Q: Which surface does this nanobody cover on its target, a DUF1902 domain-containing protein from Sphingomonadales?

Target: MKPEPILSVQVAVEWDDEAGVWVATSDDVPGLTAEHADFRALQGIVLELIPVLLVENDMLPDLHGQQQLPVHIAASALAKGKALVAA

Starting nanobody: QVQLVESGGGSVQAGGSLRLSCAASGKTSSIRVVGWFRQAPGKEREGVAALIIALDRTYYADSVKGRFTVSLDNAKNTVYLQMNSLKPEDTALYYCAAALRYSFETLRRETYDYWGQGTQVTVSA

Co-folded model of the target and the binder:
Amino acid sequence: MKPEPILSVQVAVEWDDEAGVWVATSDDVPGLTAEHADFRALQGIVLELIPVLLVENDMLPDLHGQQQLPVHIAASALAKGKALVAA
Amino acid sequence: QVQLVESGGGSVQAGGSLRLSCAASGKTSSIRVVGWFRQAPGKEREGVAALIIALDRTYYADSVKGRFTVSLDNAKNTVYLQMNSLKPEDTALYYCAAALRYSFETLRRETYDYWGQGTQVTVSA
């Protein structure tokens, strides 16, 4: 009998240009709205927050003896600028 | 929907200690980050200390590291700032602040949604 697949958590990260921070959210983790100016630090912090929030919300899935929950983090940014052109 | 009230300010000689309290009321279960800020006359309000509650993780400005400690008493919904080895340059109006989202820009004013009215700390030479 194959073990059931472990649910993966999908995290979306977007750059907020006005605030100067990356913002992480997830439809899989209610209450996860986290921000940091440093993207790699945000990744680590999100991984720390997810199990805490899932436990607080009574949403931690059955891991079937495993001690890790897969997390997929996808990030995007929109940047707009103007190039100076000589007259 | 969150109210913050600071207390415990006062006058103390350099080298002394003081403990500030911040009583939180209202929707306190929604608070994710708590912070302490201060503003001296003629200066901008600056972040001093912060606590990310779910992670029990503290942050301090370089000027106060090793002297100040932020903590939380969940049962009393009260945040503390223990200030030791006080210096005249610590003289300021101290504010408690709370954020309802997780932000790791913990010493930025813009991070915080709710603010107390402040409590004065005066450190004499």

A: It covers the target strand running from A34 to H36 and the nearby helix carrying I45, E48 and L49. The binder's CDR3 lies along the strand, while CDR2 meets the helix. Numbering is sequential along each chain, with no antibody scheme. All structures and binding effects here are computed, not measured.

Q: Would Y102->I in CDR3 be expected to mature affinity?

A: No, predicted affinity erodes sharply. The tyrosine makes backbone hydrogen bonds with target T33 and E35 and rests against A34, L49 and L53. Isoleucine yields no reliable pose, perhaps because it cannot span strand and helix as the ring does.

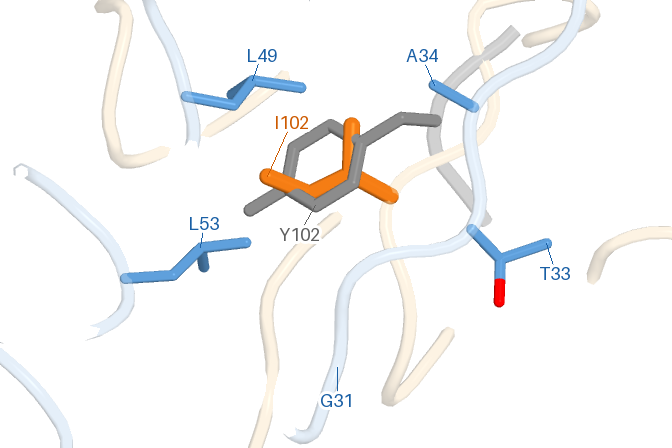
Y102->I near target A34, L49 and L53, with the old side chain gray, the new one orange and target residues blue. In every panel, a dashed line is a polar contact in that particular model; some don't hold up in repeat predictions, and the text doesn't count them.

Q: Does S103->K/F104->R weaken or strengthen binding?

A: It greatly weakens predicted binding. Both CDR3 residues hydrogen-bond to target E35, F104 through its backbone, and the ring lies against H36, I45 and L49. The variant has no dependable placement. Two long, charged side chains may fit poorly here, though their effects cannot be separated.

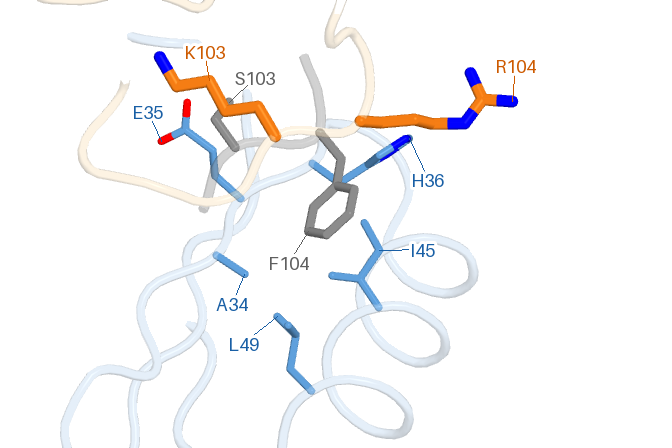
S103->K/F104->R near target E35, H36, I45 and L49.

Q: With E105->W, would binding suffer?

A: Yes, it is predicted to suffer badly. This CDR3 glutamate hydrogen-bonds to target H36 and the backbone of A37. Tryptophan adds bulk and lacks the carboxylate, which may explain why no convincing pose emerges.

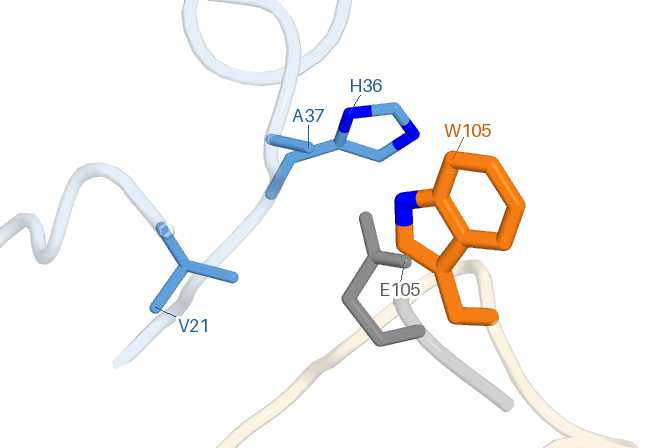
E105->W near target H36 and A37.

Q: Describe the change in predicted affinity from R57->S.

A: It falls. This CDR2 arginine forms a salt bridge with E48 on the target helix. Serine, short and uncharged, keeps no lasting contact, so the lost charge pair is the likely cost.

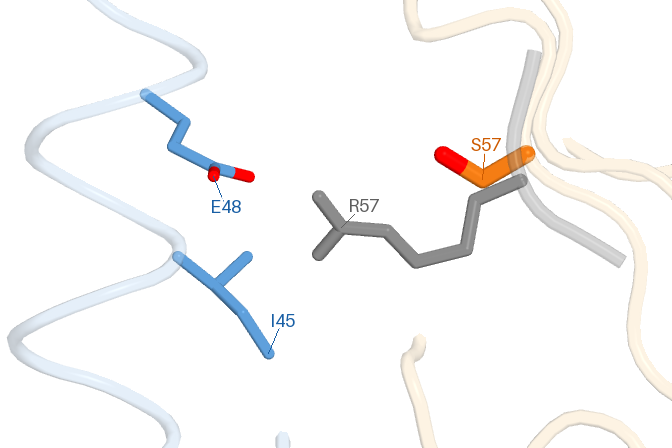
R57->S near target I45 and E48.

Q: Tell me plainly whether S103->T helps or harms.

A: It harms predicted binding. Serine nestles against target E35 and hydrogen-bonds to it. Threonine keeps the hydroxyl, yet its pose is uncertain, suggesting little room for the extra methyl.

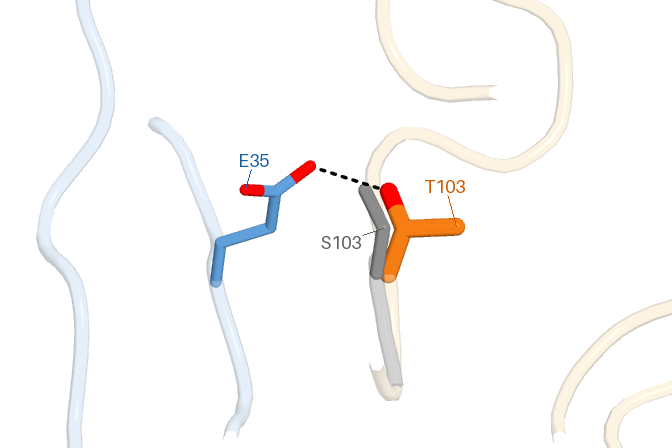
S103->T beside target E35.

Q: Label L55->E/S103->Y as gain, loss or neutral.

A: A large predicted loss, with no trustworthy pose. L55 in CDR2 leans on target E48 and L49, so glutamate there could repel E48. Tyrosine could also crowd the serine's spot beside target E35. Either swap might be responsible.

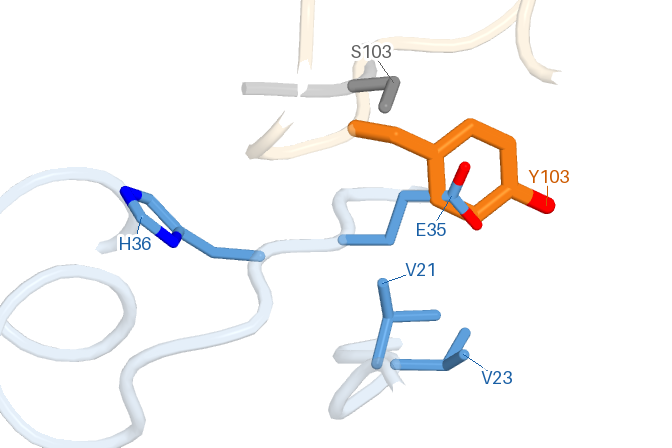
S103->Y laid onto the earlier design's pose, near target V21, V23, E35 and H36.

Q: Would E105->L count as affinity-maturing?

A: No, modelled affinity drops steeply, and the binder finds no reliable position. Leucine is close to glutamate in size but cannot make its hydrogen bonds to target H36 and A37. Together with the tryptophan result, this suggests that the position prefers polarity.

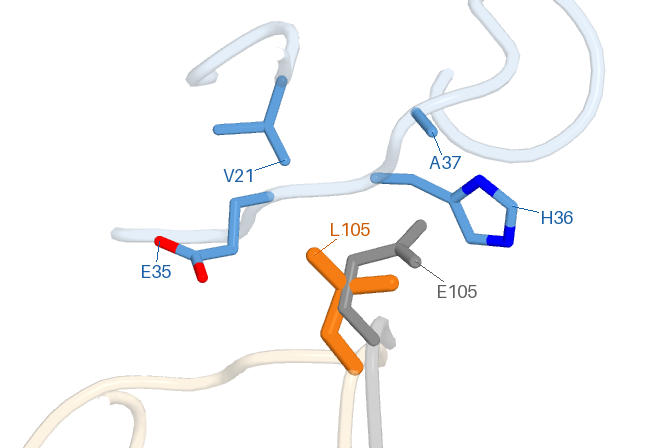
E105->L near target H36 and A37.

Q: Does F104->K strengthen or weaken binding?

A: It weakens predicted binding severely, leaving the pose unresolved. Lysine replaces the ring that covers target H36, I45 and L49, and a positive charge probably sits poorly on that largely nonpolar patch.

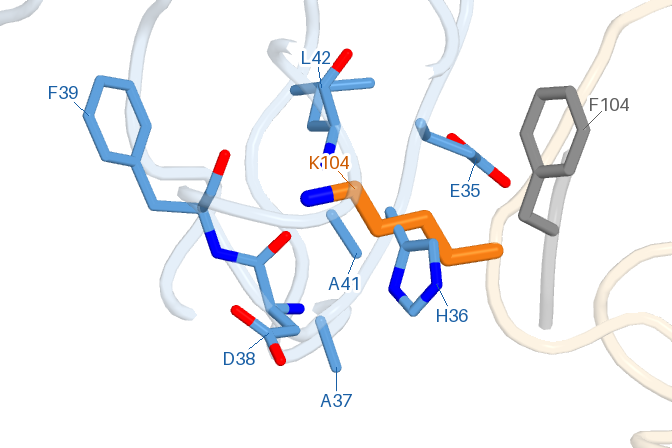
F104->K laid onto the earlier design's pose, near target E35, H36 and A37.

Q: Would binding suffer with T111->I?

A: No, predicted binding improves, and this becomes the working design. Neither side chain at this CDR3 position holds a steady target contact, but the pose shifts. Binder R32 now touches target G31 and hydrogen-bonds to its backbone, and binder L55 reaches target V52. Meanwhile S103 loses its hold on target E35, as does the F104 backbone. The benefit seems indirect, and the contacts do not fully explain it.

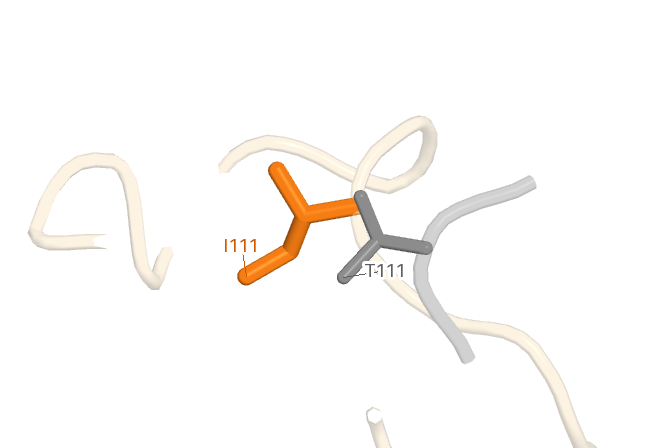
T111->I, with no target residue close enough to be drawn.

Q: How does predicted affinity change with R101->M/Y102->W?

A: It falls a long way. In the working design, R101 in CDR3 lies across target V23, T33, A34 and E35 and forms a salt bridge with E35. Methionine gives up that charge, while tryptophan enlarges the ring against target A34, L49 and L53. Either could account for the lack of a credible pose.

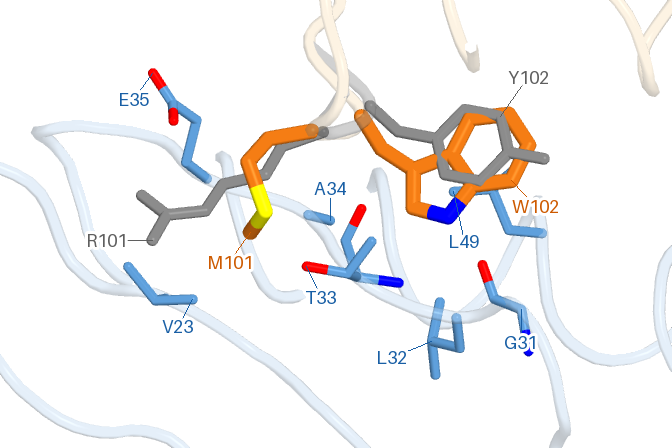
R101->M/Y102->W laid onto the earlier design's pose, near target T33, A34, E35 and L49.

Q: Does A54->I/L55->V help or harm?

A: It does considerable harm to predicted binding, and no firm pose appears. In CDR2, A54 only grazes target L49, V52, L53 and E56, while L55 rests on E48, L49 and V52. Enlarging one and shortening the other may spoil the fit against the helix, although both stay hydrophobic.

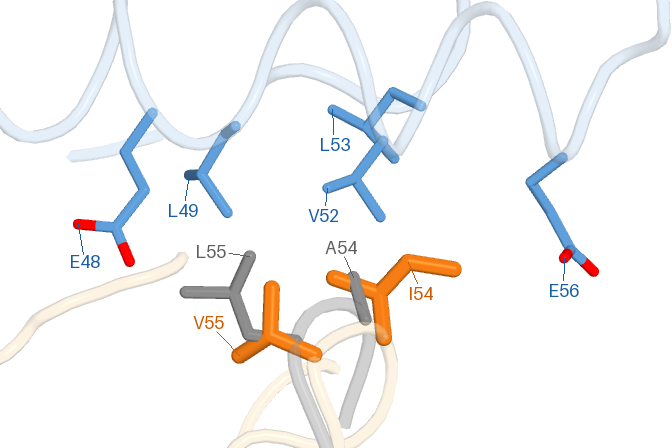
A54->I/L55->V near target E48, L49, V52, L53 and E56.

Q: Is Y102->M a gain, a loss or neutral?

A: A heavy predicted loss, without a dependable pose. Flexible methionine, like isoleucine, seems unable to replace the flat ring against target A34, L49 and L53. Hydrophobicity alone is apparently not enough.

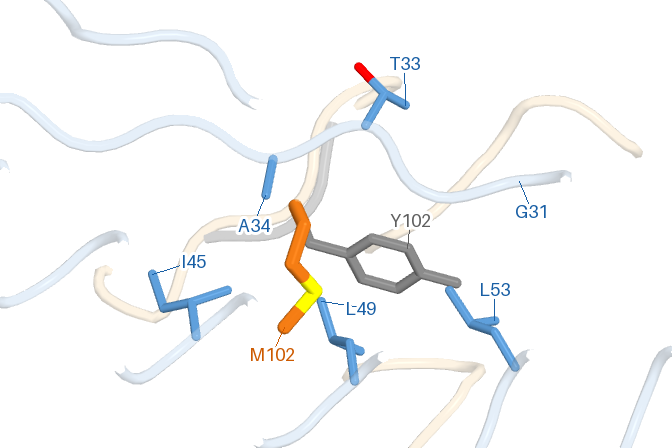
Y102->M laid onto the earlier design's pose, near target A34, L49 and L53.

Q: Would S103->G mature affinity?

A: No, predicted affinity erodes. In the shifted pose, serine only brushes target E35 and I45. Glycine brushes just E35, and binder F104 loses contact with target E48. Glycine may loosen the loop, so being small does not seem sufficient here.

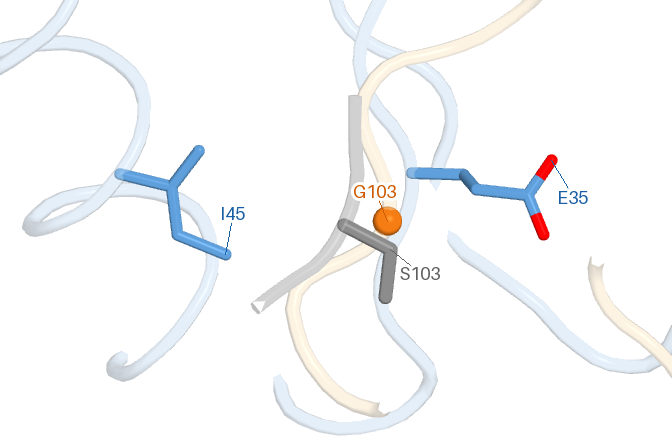
S103->G near target E35 and I45.

Q: Does R32->G weaken or strengthen binding?

A: It weakens modelled binding. This CDR1 arginine touches target G31 and hydrogen-bonds to its backbone. Glycine makes no steady contact, suggesting that reaching this target loop takes a long side chain.

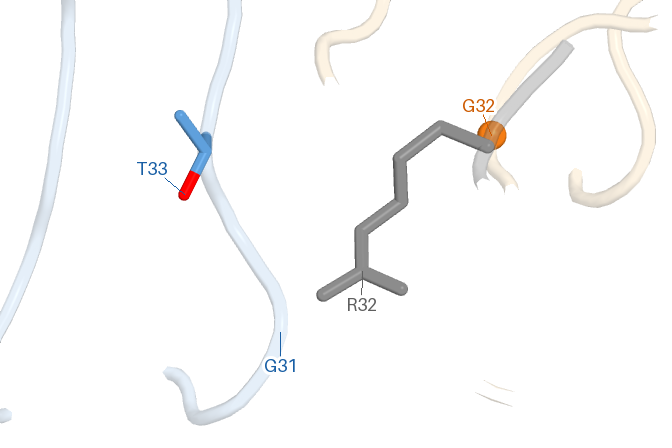
R32->G near target G31 and T33.

Q: If F104->T were made, would binding suffer?

A: No, predicted binding improves greatly, and the swap joins T111->I in the working design. Since the shift, the ring has been lying on target I45 and E48. Threonine keeps the I45 contact and adds a hydrogen bond to H36. Binder S103 also gains one to the backbone of target E35, although L55 lets go of target V52. A small, uncharged side chain that is partly polar probably suits this junction of strand and helix better than a ring or a long cation.

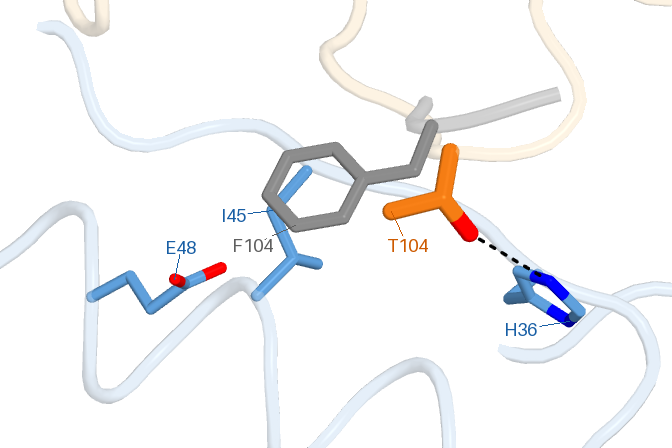
F104->T near target H36, I45 and E48.

Q: Describe the change in predicted affinity from E105->D/D113->N.

A: It rises, and both CDR3 swaps are carried forward. E105 by now simply rests against target H36, and the shorter aspartate hardly reaches it while keeping the negative charge. Position 113 has no steady target contact before or after. The contacts do not explain the gain, and neither swap can be credited alone.

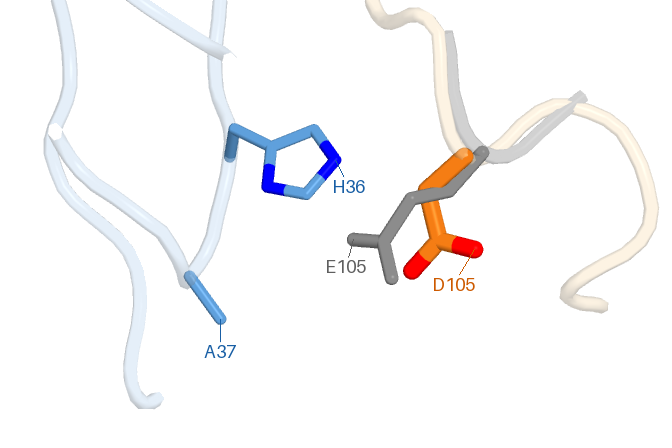
E105->D near target H36 and A37.

Q: Plainly, does R32->H/R101->H help or harm?

A: It harms predicted binding substantially. Binder R32 rests on target G31, whereas histidine only skims G31 and T33. At 101, histidine hydrogen-bonds to target T33 and still touches A34 and E35, but loses V23 and the E35 salt bridge. Shorter reach and lost charge are plausible causes, with each swap's share unknown.

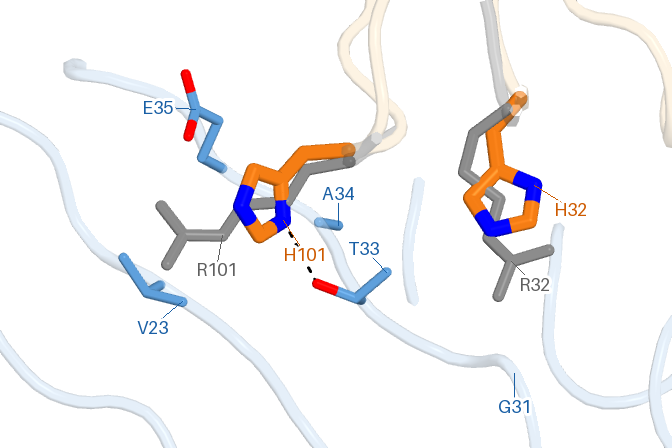
R32->H/R101->H near target V23, G31, T33, A34 and E35.

Q: Label L55->E/L100->R as gain, loss or neutral.

A: A major predicted loss, with no convincing placement. Glutamate again replaces the leucine lying on target E48 and L49, where like charges could repel. L100 in CDR3 scarcely touches target T33, but arginine might disturb the loop, so the cause remains open.

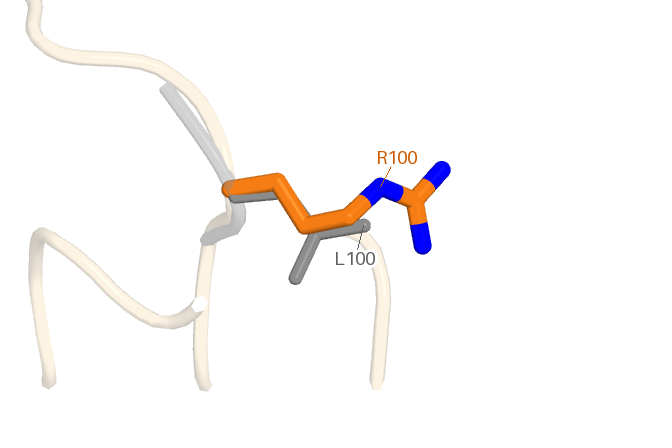
L100->R laid onto the earlier design's pose, with no target residue close enough to be drawn.

Q: Which design comes out best overall?

A: The one carrying F104->T/E105->D/T111->I/D113->N. It is predicted to bind far better than the start, with a confidently modelled interface.

Final nanobody: QVQLVESGGGSVQAGGSLRLSCAASGKTSSIRVVGWFRQAPGKEREGVAALIIALDRTYYADSVKGRFTVSLDNAKNTVYLQMNSLKPEDTALYYCAAALRYSTDTLRREIYNYWGQGTQVTVSA

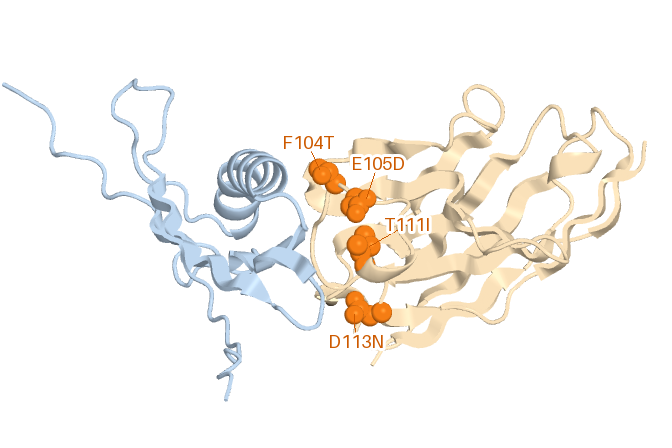
The whole final complex, with the target pale blue, the binder pale orange and the side chains that differ from the start as orange spheres.

Q: What does this target want from a binder?

A: The predictions favor a CDR3 that pairs with the backbone of target T33 and E35. They favor tyrosine at binder 102 against target A34 and L49, serine at 103 beside target E35, and threonine at 104, bonding to target H36 while touching I45. Arginines at binder 57 and 101 pair with target E48 and E35, and another at 32 reaches target G31. Leucine at 55 covers the helix, though the evidence for 55 and 101 comes only from paired swaps.

Binder 105 fares best when acidic, and isoleucine at 111 appears to help indirectly. The predictions argue against aliphatic replacements at 102, glycine or larger residues at 103, positive charge at 104, hydrophobic residues at 105 and, less certainly, an acid facing target E48.